Scientist: The target is a HypC/HybG/HupF family hydrogenase formation chaperone from the Patescibacteria group.

Target sequence: MCLTIPHKIIRLNDQVAIVKTAKQGEKQVSVAALSDLKIGDWVLVNANIAVQKIDAAEAKEINKMLI

Starting antibody Fv, numbered sequentially along each chain: VH: QVQLVQSGAEVKKPGSSVKVSCKASGGTFGYYDDGWVRQAPGQGLEWVGSVIPLLGLANYARKFQGRVTITADKSSNIAYMELTSLRFEDTAVYYCARWGYRDSDDDDDDELDYEEVWGQGTTVTVSS VL: QSALTQPPSASGSPGQSVTISCTGTYNNIGRFSTVSWYQQHAGKVPKLMIFETSRRPSGVPDRFSGSKSGNTASLTVSGLQAEDEADYYCSSLDASLLAWVFGGGTKLTVL

Predicted starting complex, target first:
């Protein structure tokens, strides 16, 4: 299995986002399963698939546990 | 080391529900997922769904959507899977699993080891 | 039925190597490096042997190795031992199903 980790959207189109974490540089993920996303939003990513939008406060709390 | 212990075997009638528990002990994960996988008799493995216990956020395989609820009680360290409207084809062993990263045992700072642990399985039999 | 195709059986003699294949599509194995391999002895719980296509969890011997090429992942067991006799399942994330998918399993026999 693979852990679901919050990523911040830094570039976006309808199918794909470029995202980043606190620990890693940029990577490309599929956002085809989500709608109403914008740059600066946080998404939960499993491997290279964004599965759910998450609040920035929740993402920050999780990121503290991953550092 | 984390260990996952599941509730005991269940025999159910079609149309009823079952709730399987999965208690973690013997270690710590900071941030983790709890998942559920089943295995019908003589068959392979099938993903049912998972939950992020910290957030209470669940995701389900499409075939179970609407019949399954996966939850976690972080304070008791117990995850649950409830399957409703049981059918004969739901007869299977149901496994819980937990995966995440934790600190390395070799004292390296900032190094995280991936760990995945499975429960012993819970046999659910659906019969008239 | 299984989204990932494995041979139903494989065999080898003690000390030899055996390779088990797992064939999917672009939407799973081809697209992601999320292949896991599980060992299951009869009547026992599955045990993770390989994750992220080629990585071993702590405590898994280095005679177990994983790789992929295109839409096909492979588990290689070298220095085959009697206790390696088990069922082996591959898994991968699938982008079309938004789900984890498993192979049908391979029964490995040590002769």
């Amino acid at each position: 299995m693979c852990l679901t980790i919050p990523h911040k959207i830094i570039r976006l189109n309808d199918q794909v986002a470029i995202v980043k974490t606190a620990k890693q540089g940029e990577k490309q993920v599929s956002v085809a399963a989500l709608s109403d996303l914008k740059i600066g939003d946080w998404v939960l990513v499993n491997a290279n698939i964004a599965v759910q939008k998450i609040d920035a406060a929740e993402a920050k709390e999780i990121n503290k546990m991953l550092i | 080391q984390v260990q996952l212990v599941q509730s005991g075997a269940e025999v159910k009638k079609p149309g009823s529900s079952v709730k399987v528990s999965c208690k973690a002990s013997g270690g710590t994960f900071g941030y983790y997922d709890d998942g559920w996988v089943r295995q019908a008799p003589g068959q392979g493995l099938e993903w049912v769904g998972s939950v992020i216990p910290l957030l209470g956020l669940a995701n389900y395989a499409r075939k179970f959507q609407g019949r399954v609820t996966i939850t976690a009680d972080k304070s008791s360290n117990i995850a649950y899977m409830e399957l409703t409207s049981l059918r004969f084809e739901d007869t299977a062993v149901y496994y819980c699993a937990r995966w995440g990263y934790r600190d390395s045992d070799d004292d390296d700072d900032d190094e995280l080891d991936y760990e995945e642990v499975w429960g012993q399985g819970t046999t659910v039999t659906v019969s008239s | 039925q299984s989204a990932l195709t494995q041979p139903p059986s494989a065999s080898g003699s003690p000390g030899q190597s055996v390779t088990i294949s797992c064939t999917g599509t672009y939407n799973n194995i081809g697209r992601f490096s999320t292949v896991s391999w599980y060992q299951q002895h009869a009547g026992k719980v599955p045990k993770l042997m390989i994750f992220e296509t080629s990585r071993r969890p702590s405590g898994v011997p280095d005679r177990f190795s994983g790789s992929k090429s295109g839409n096909t992942a492979s588990l290689t067991v070298s220095g085959l031992q009697a206790e390696d006799e088990a069922d082996y399942y591959c898994s991968s994330l699938d982008a079309s199903l938004l789900a984890w998918v498993f192979g049908g399993g391979t029964k490995l026999t040590v002769l």

Colleague: None of these binders has been made or tested, so every structure and binding effect is a prediction.

Scientist: VH Leu57, in CDR-H2, rests against target Gln52. Tell me plainly whether VH Leu57Ile is predicted to help or harm binding.

Colleague: Neither, really. Isoleucine keeps that contact, and VL Thr34 picks up target Ala47. The position seems to tolerate a reshaped aliphatic side chain. The starting design remains the incumbent.

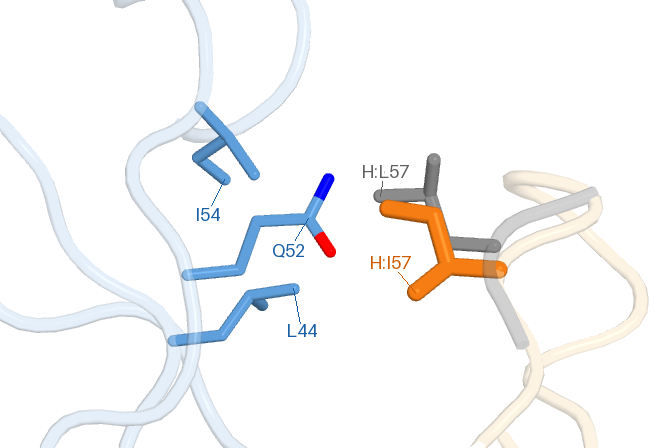
VH Leu57Ile near target Leu44, Gln52 and Ile54, with the old side chain gray, the new one orange and target residues blue. The close-ups each come from a single predicted structure, whose polar contacts are dashed; only those that persist from model to model count as bonds in the text.

Scientist: VH Glu116, in CDR-H3, hydrogen-bonds to the backbone of target Met1. After VH Glu116Tyr, is binding expected to be more or less avid?

Colleague: Less avid, it seems. The variant has no reliable pose, so its contacts are unknown. A carboxylate may suit the target's amino terminus better than a bulky neutral ring does.

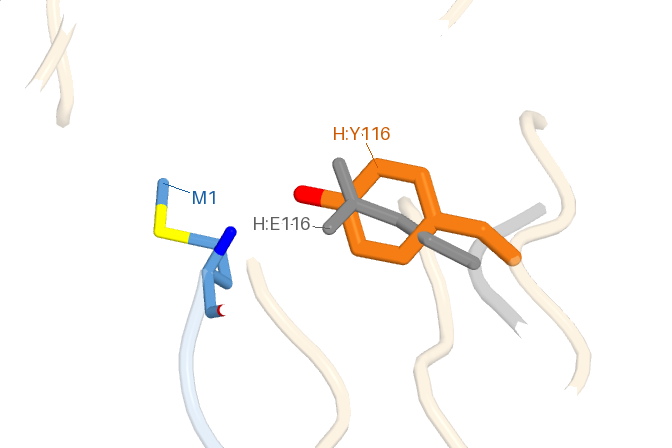
VH Glu116Tyr beside target Met1, with the variant overlaid on the earlier pose.

Scientist: VH Tyr31, in CDR-H1, touches target Leu3, Thr4, Ile62, Met65 and Leu66, and hydrogen-bonds to the Thr4 backbone. If the incumbent acquires VH Tyr31Arg, which way does predicted binding move?

Colleague: Downward, most likely, and the complex cannot be modelled with confidence. I infer that a flexible, charged side chain poorly replaces a ring in this largely hydrophobic patch.

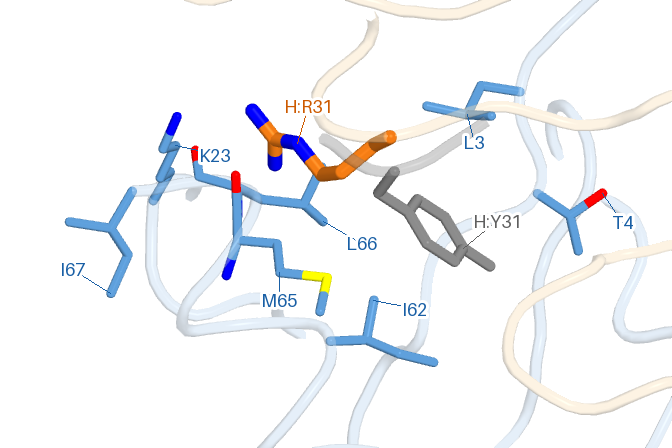
VH Tyr31Arg overlaid on the earlier pose, near target Leu3, Thr4, Ile62, Met65 and Leu66.

Scientist: Nearby, VH Asp33 touches target Leu3 and hydrogen-bonds to both the backbone and side chain of Thr4. Does predicted binding go down after VH Asp33Gln?

Colleague: No, it goes up instead, and this variant becomes the incumbent. Glutamine keeps the same contacts. Among other shifts, VH Trp47 gains target Met1 and VH Ile52 loses target Thr4. Perhaps a neutral amide is cheaper to bury than a carboxylate, though the contacts alone don't explain the gain.

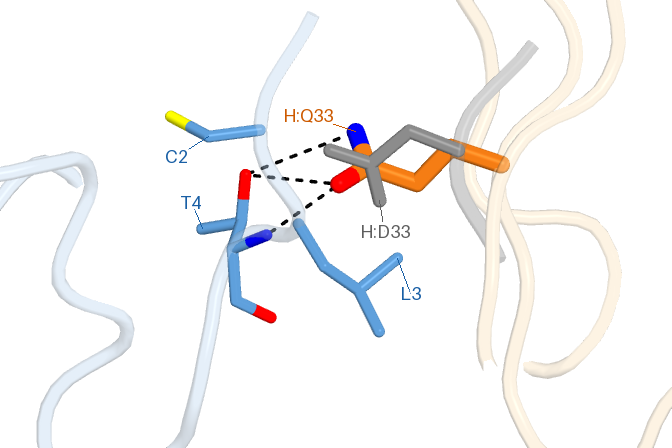
VH Asp33Gln with target Cys2, Leu3 and Thr4.

Scientist: VL Leu93, in CDR-L3, lies against target Asn46. Is VL Leu93Tyr likely to harm binding?

Colleague: No, it is predicted to be beneficial, and it carries forward. Tyrosine keeps target Asn46 and also reaches Ala47, so the broader ring probably covers this turn in the target better.

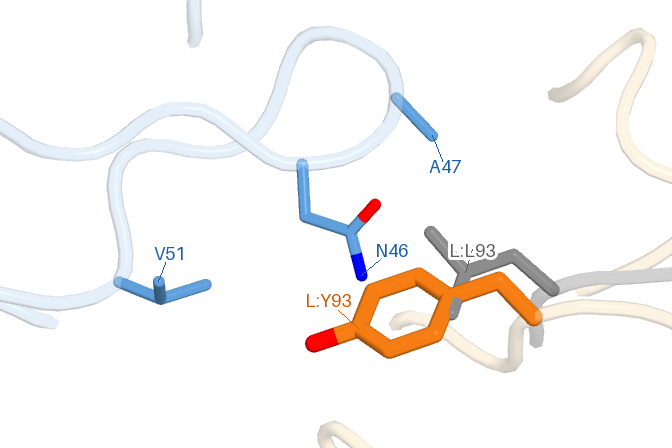
VL Leu93Tyr with target Asn46, Ala47 and Val51.

Scientist: VH Trp99, in CDR-H3, covers target Met1, Cys2 and Leu3 and hydrogen-bonds to the Cys2 backbone. How does VH Trp99Asp alter recognition?

Colleague: Predicted recognition worsens sharply. Aspartate bonds to the backbone of target Leu3, but the ring's packing is gone, and VH Gln33 loses its bonds to target Thr4. A small charged group apparently cannot hold this nonpolar segment as the indole does.

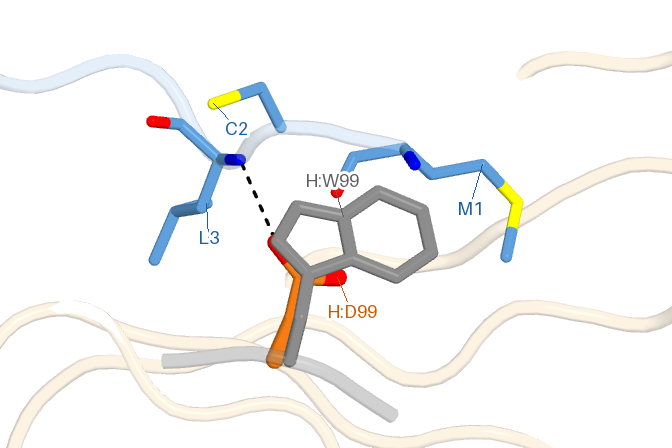
VH Trp99Asp with target Met1, Cys2 and Leu3.

Scientist: In the incumbent, VH Tyr31 sits among target Leu3, Ile62, Met65 and Leu66, still bonded to the Thr4 backbone. Should VH Tyr31Lys help or harm?

Colleague: It harms predicted binding severely, leaving no trustworthy pose. Like arginine, lysine gives up the ring and hydroxyl and brings charge to a greasy surface, which probably explains the loss.

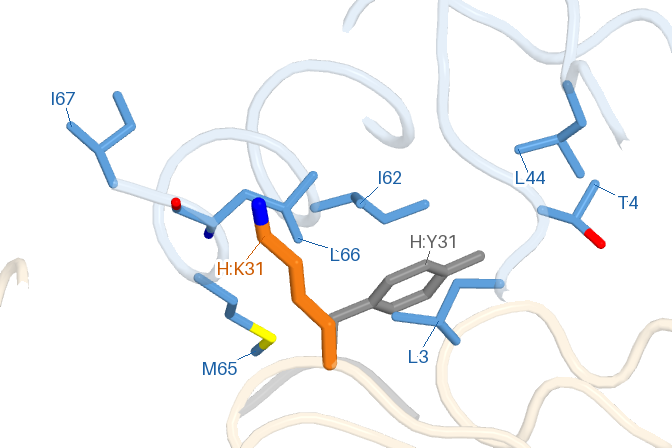
VH Tyr31Lys overlaid on the earlier pose, near target Leu3, Thr4, Ile62, Met65 and Leu66.

Scientist: VH Leu54, in CDR-H2, leans on target Glu61, Ile62 and Met65, sharing that helix with VH Tyr31. Is binding more or less avid after VH Tyr31Leu + VH Leu54Tyr?

Colleague: Much less avid, by prediction, and the binding geometry is uncertain. Leucine cannot make tyrosine's side-chain hydrogen bond, and a ring at VH 54 might crowd the helix, but the effects can't be separated.

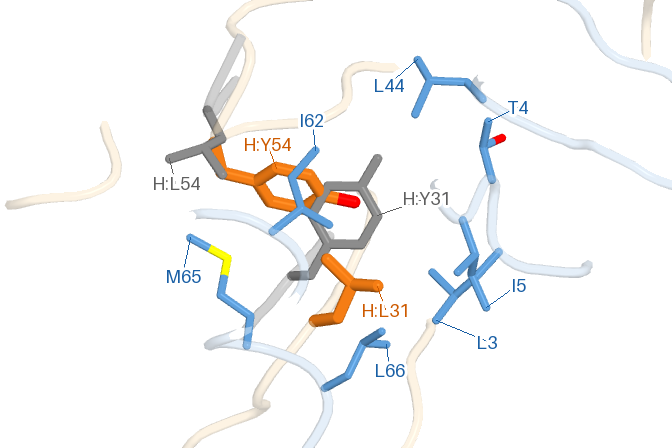
VH Tyr31Leu + VH Leu54Tyr near target Leu3, Thr4, Ile62, Met65 and Leu66.

Scientist: Next door, VH Leu55 meets target Glu58 and Ile62. Which way would VH Leu55Met move binding?

Colleague: Downward, in the prediction. Methionine touches the same residues, so the contacts offer no explanation. Its greater flexibility may cost more to fix in place.

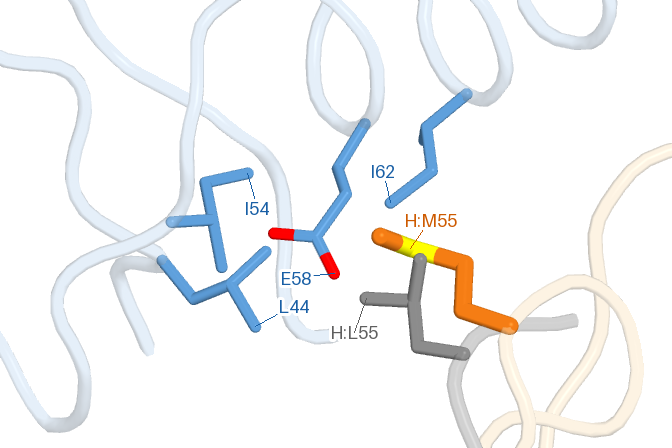
VH Leu55Met with target Leu44, Ile54, Glu58 and Ile62.

Scientist: VH Leu54 lies along the target helix, while VH Tyr101, in CDR-H3, touches target Leu3. Does predicted binding fall with VH Leu54Met + VH Tyr101Pro?

Colleague: Yes, it falls. Methionine keeps leucine's partners, while proline contacts target Leu66 instead of Leu3. VH Trp99 and VH Glu116 lose their bonds to the target backbone. Proline may distort the loop, though either edit could be responsible.

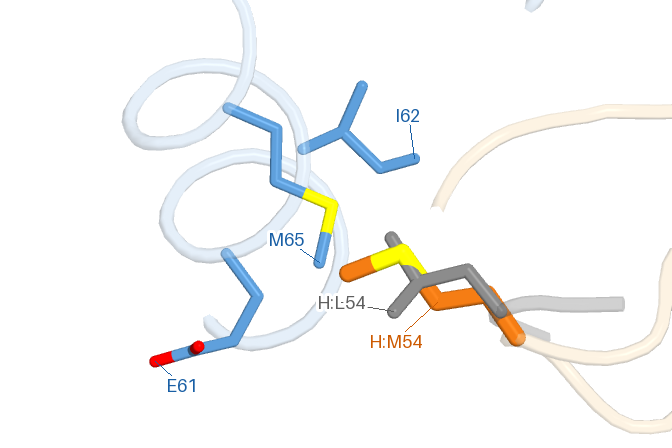
VH Leu54Met with target Glu61, Ile62 and Met65.

Scientist: VH Glu116 still bonds to the backbone of target Met1. Is VH Glu116Tyr likely to be harmful in the present incumbent?

Colleague: Yes, it is predicted harmful here too. This time there is a pose: tyrosine presses against target Met1 without the hydrogen bond, and VH Trp99 loses its packing against target Cys2. Added bulk seems a poor trade for that polar anchor.

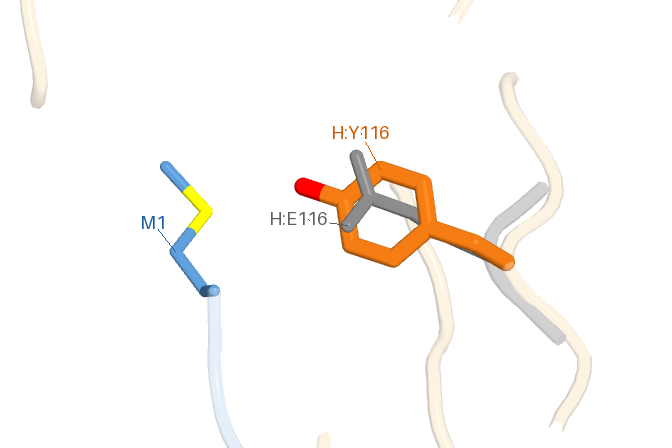
VH Glu116Tyr beside target Met1.

Scientist: VH Gln33 touches target Leu3 and hydrogen-bonds to Thr4. How does the reversion VH Gln33Asp alter recognition?

Colleague: Predicted recognition worsens greatly. Aspartate makes the same contacts, although others shift, with VL Tyr93 losing target Asn46, for example. Both directions of this swap favor glutamine, which suggests that charge or reach matters beyond simply making the bonds.

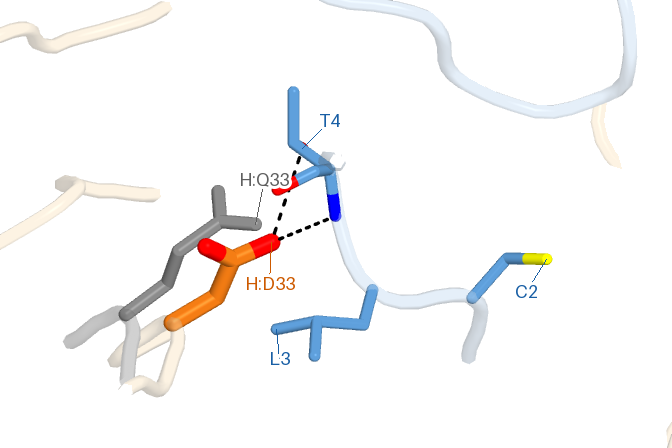
VH Gln33Asp with target Cys2, Leu3 and Thr4.

Scientist: VH Leu54 still spans target Glu61, Ile62 and Met65. Does VH Leu54Gln, on its own, help or harm?

Colleague: It harms, according to the prediction. Of those partners, glutamine keeps only Met65. A polar amide probably fits this face of the helix less well than branched, nonpolar leucine.

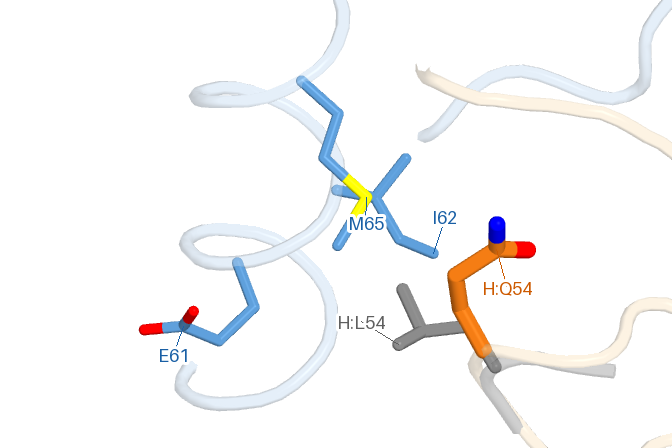
VH Leu54Gln with target Glu61, Ile62 and Met65.

Scientist: VH Leu57 touches target Gln52, and VL Trp100, in CDR-L3, lies against target Met1 and Cys2. After VH Leu57Met + VL Trp100Asp, is binding more or less avid?

Colleague: Far more avid, the prediction says, and this is the new incumbent. Methionine reaches target Leu44 as well as Gln52, while aspartate only grazes target Met1. VL Arg31 gains a hydrogen bond to target Gln28, VH Glu116 now also nestles against target Met1, and VL Phe32 leaves target Ala47 and Ile49. Longer reach could help, as could extra room or negative charge near the amino terminus, but neither edit can be credited alone.

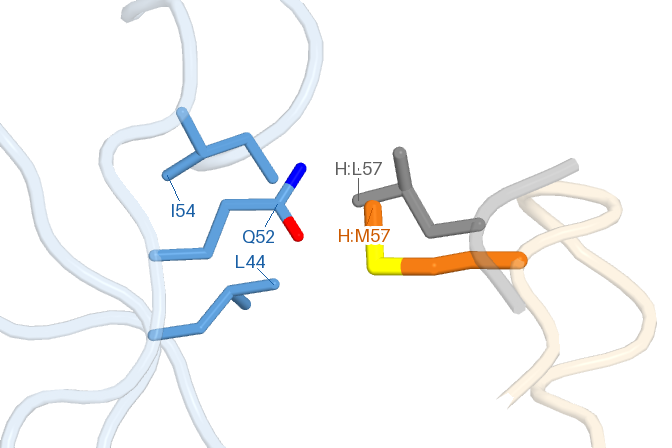
VH Leu57Met with target Leu44, Gln52 and Ile54.

Scientist: VL Phe32, in CDR-L1, now contacts target Val16, Gln28, Val29, Ser30 and Asn48, and its backbone bonds to Asn48. VH Asp109, in CDR-H3, has no stable target contact. Where would VH Asp109Thr + VL Phe32Leu take predicted binding?

Colleague: Downward, most likely. Threonine also stays clear of the target, leucine touches only target Ile49, and VL Arg31 loses its bond to target Gln28. Losing the ring's broad coverage is a plausible cause, though the VH edit may contribute.

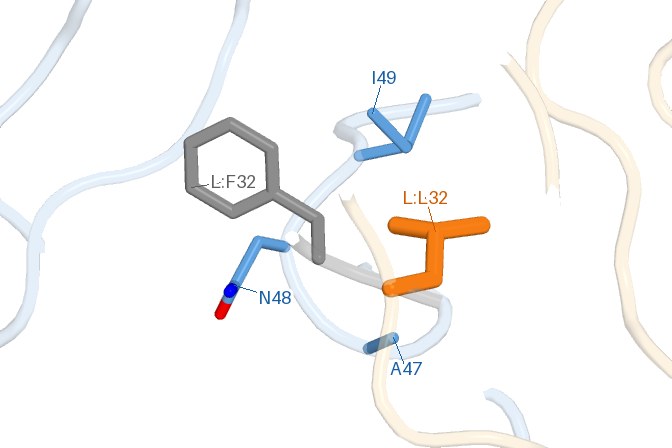
VL Phe32Leu near target Ala47, Asn48 and Ile49, with the earlier binder overlaid on the new pose.

Scientist: VL Tyr93 now rests on target Asn46, Ile49 and Val51. Does predicted binding drop with VL Tyr93Phe?

Colleague: No, it stays about level, and the incumbent stands. Phenylalanine keeps the same partners, suggesting that the ring does the work and the hydroxyl adds little.

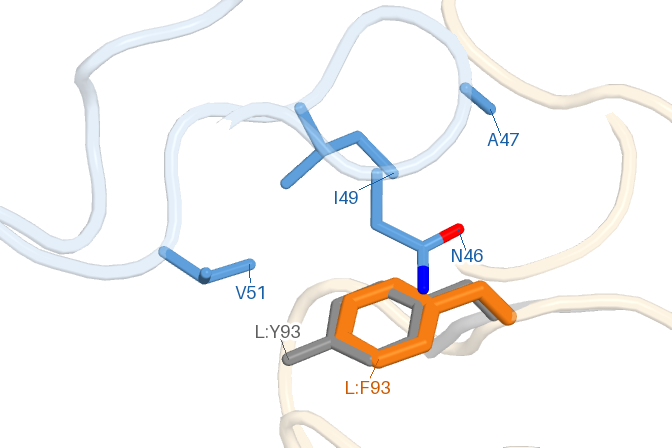
VL Tyr93Phe with target Asn46, Ala47, Ile49 and Val51.

Scientist: VH Tyr31 contacts target Leu3, Thr4, Ile62, Met65 and Leu66, and VH Gln33 touches target Leu3. Both hydrogen-bond to target Thr4. Is VH Tyr31Met + VH Gln33Phe likely to be harmful?

Colleague: Yes, the predicted harm is large, and no convincing pose emerges. Neither replacement is suited to those hydrogen bonds, so target Thr4 may be left without polar partners. The blame can't be divided between the edits.

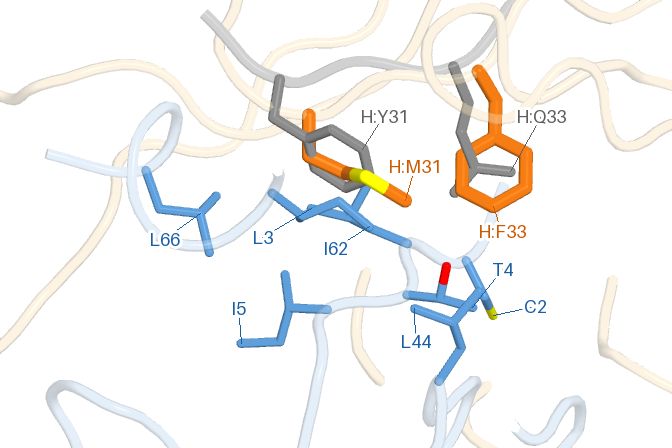
VH Tyr31Met + VH Gln33Phe near target Cys2, Leu3, Thr4, Ile62 and Leu66.

Scientist: Starting from those same VH Tyr31 contacts, how does VH Tyr31Trp alone alter recognition?

Colleague: It worsens greatly in the prediction. Tryptophan keeps target Leu3, Ile62 and Leu66 and the bond to the Thr4 backbone, but no longer packs against Thr4 or Met65. An aromatic donor is apparently not enough; tyrosine's particular shape seems to matter.

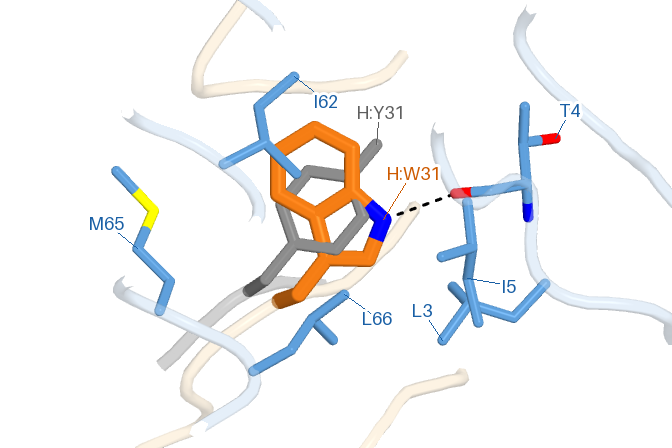
VH Tyr31Trp with target Leu3, Thr4, Ile5, Ile62, Met65 and Leu66.

Scientist: Which design is best overall?

Colleague: The one carrying VH Asp33Gln + VH Leu57Met + VL Leu93Tyr + VL Trp100Asp. It is predicted to bind far better than the start, and its interface is modelled with confidence.

Final sequence: VH: QVQLVQSGAEVKKPGSSVKVSCKASGGTFGYYQDGWVRQAPGQGLEWVGSVIPLLGMANYARKFQGRVTITADKSSNIAYMELTSLRFEDTAVYYCARWGYRDSDDDDDDELDYEEVWGQGTTVTVSS VL: QSALTQPPSASGSPGQSVTISCTGTYNNIGRFSTVSWYQQHAGKVPKLMIFETSRRPSGVPDRFSGSKSGNTASLTVSGLQAEDEADYYCSSYDASLLADVFGGGTKLTVL

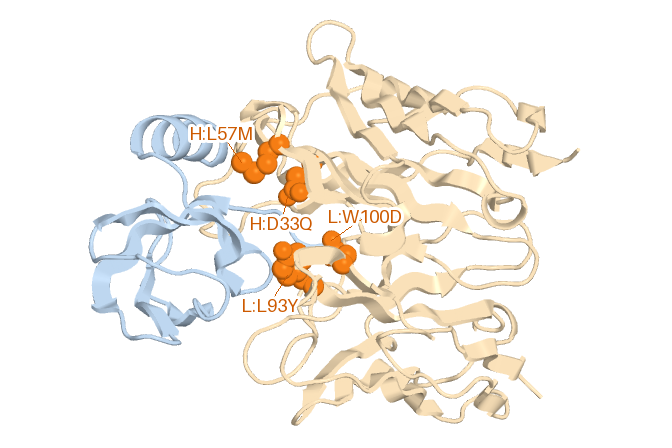
The whole final complex, with the target pale blue, the binder pale orange and side chains that differ from the start as orange spheres.

Scientist: What does this target want from a binder?

Colleague: The predictions favor a close grip on its amino-terminal segment, Met1 to Thr4, combining nonpolar cover with hydrogen bonds to the backbone. That means tryptophan at VH 99, glutamate at VH 116 and neutral glutamine at VH 33. VH Tyr114, VL Ser36 and VL Tyr38 also bond to target Met1, though their importance is untested. Tyrosine at VH 31 links this segment to the target's helix, and every variant replacing it fares worse.

Along that helix, they favor leucines at VH 54 and 55. On the light chain, they favor a ring at VL 93, either tyrosine or phenylalanine, and probably phenylalanine at VL 32. Methionine at VH 57 and aspartate at VL 100 are supported only as a pair.

They disfavor positive charge or a larger ring at VH 31, aspartate at VH 33 or 99, glutamine at VH 54, methionine at VH 55, and trading the carboxylate at VH 116 for aromatic bulk.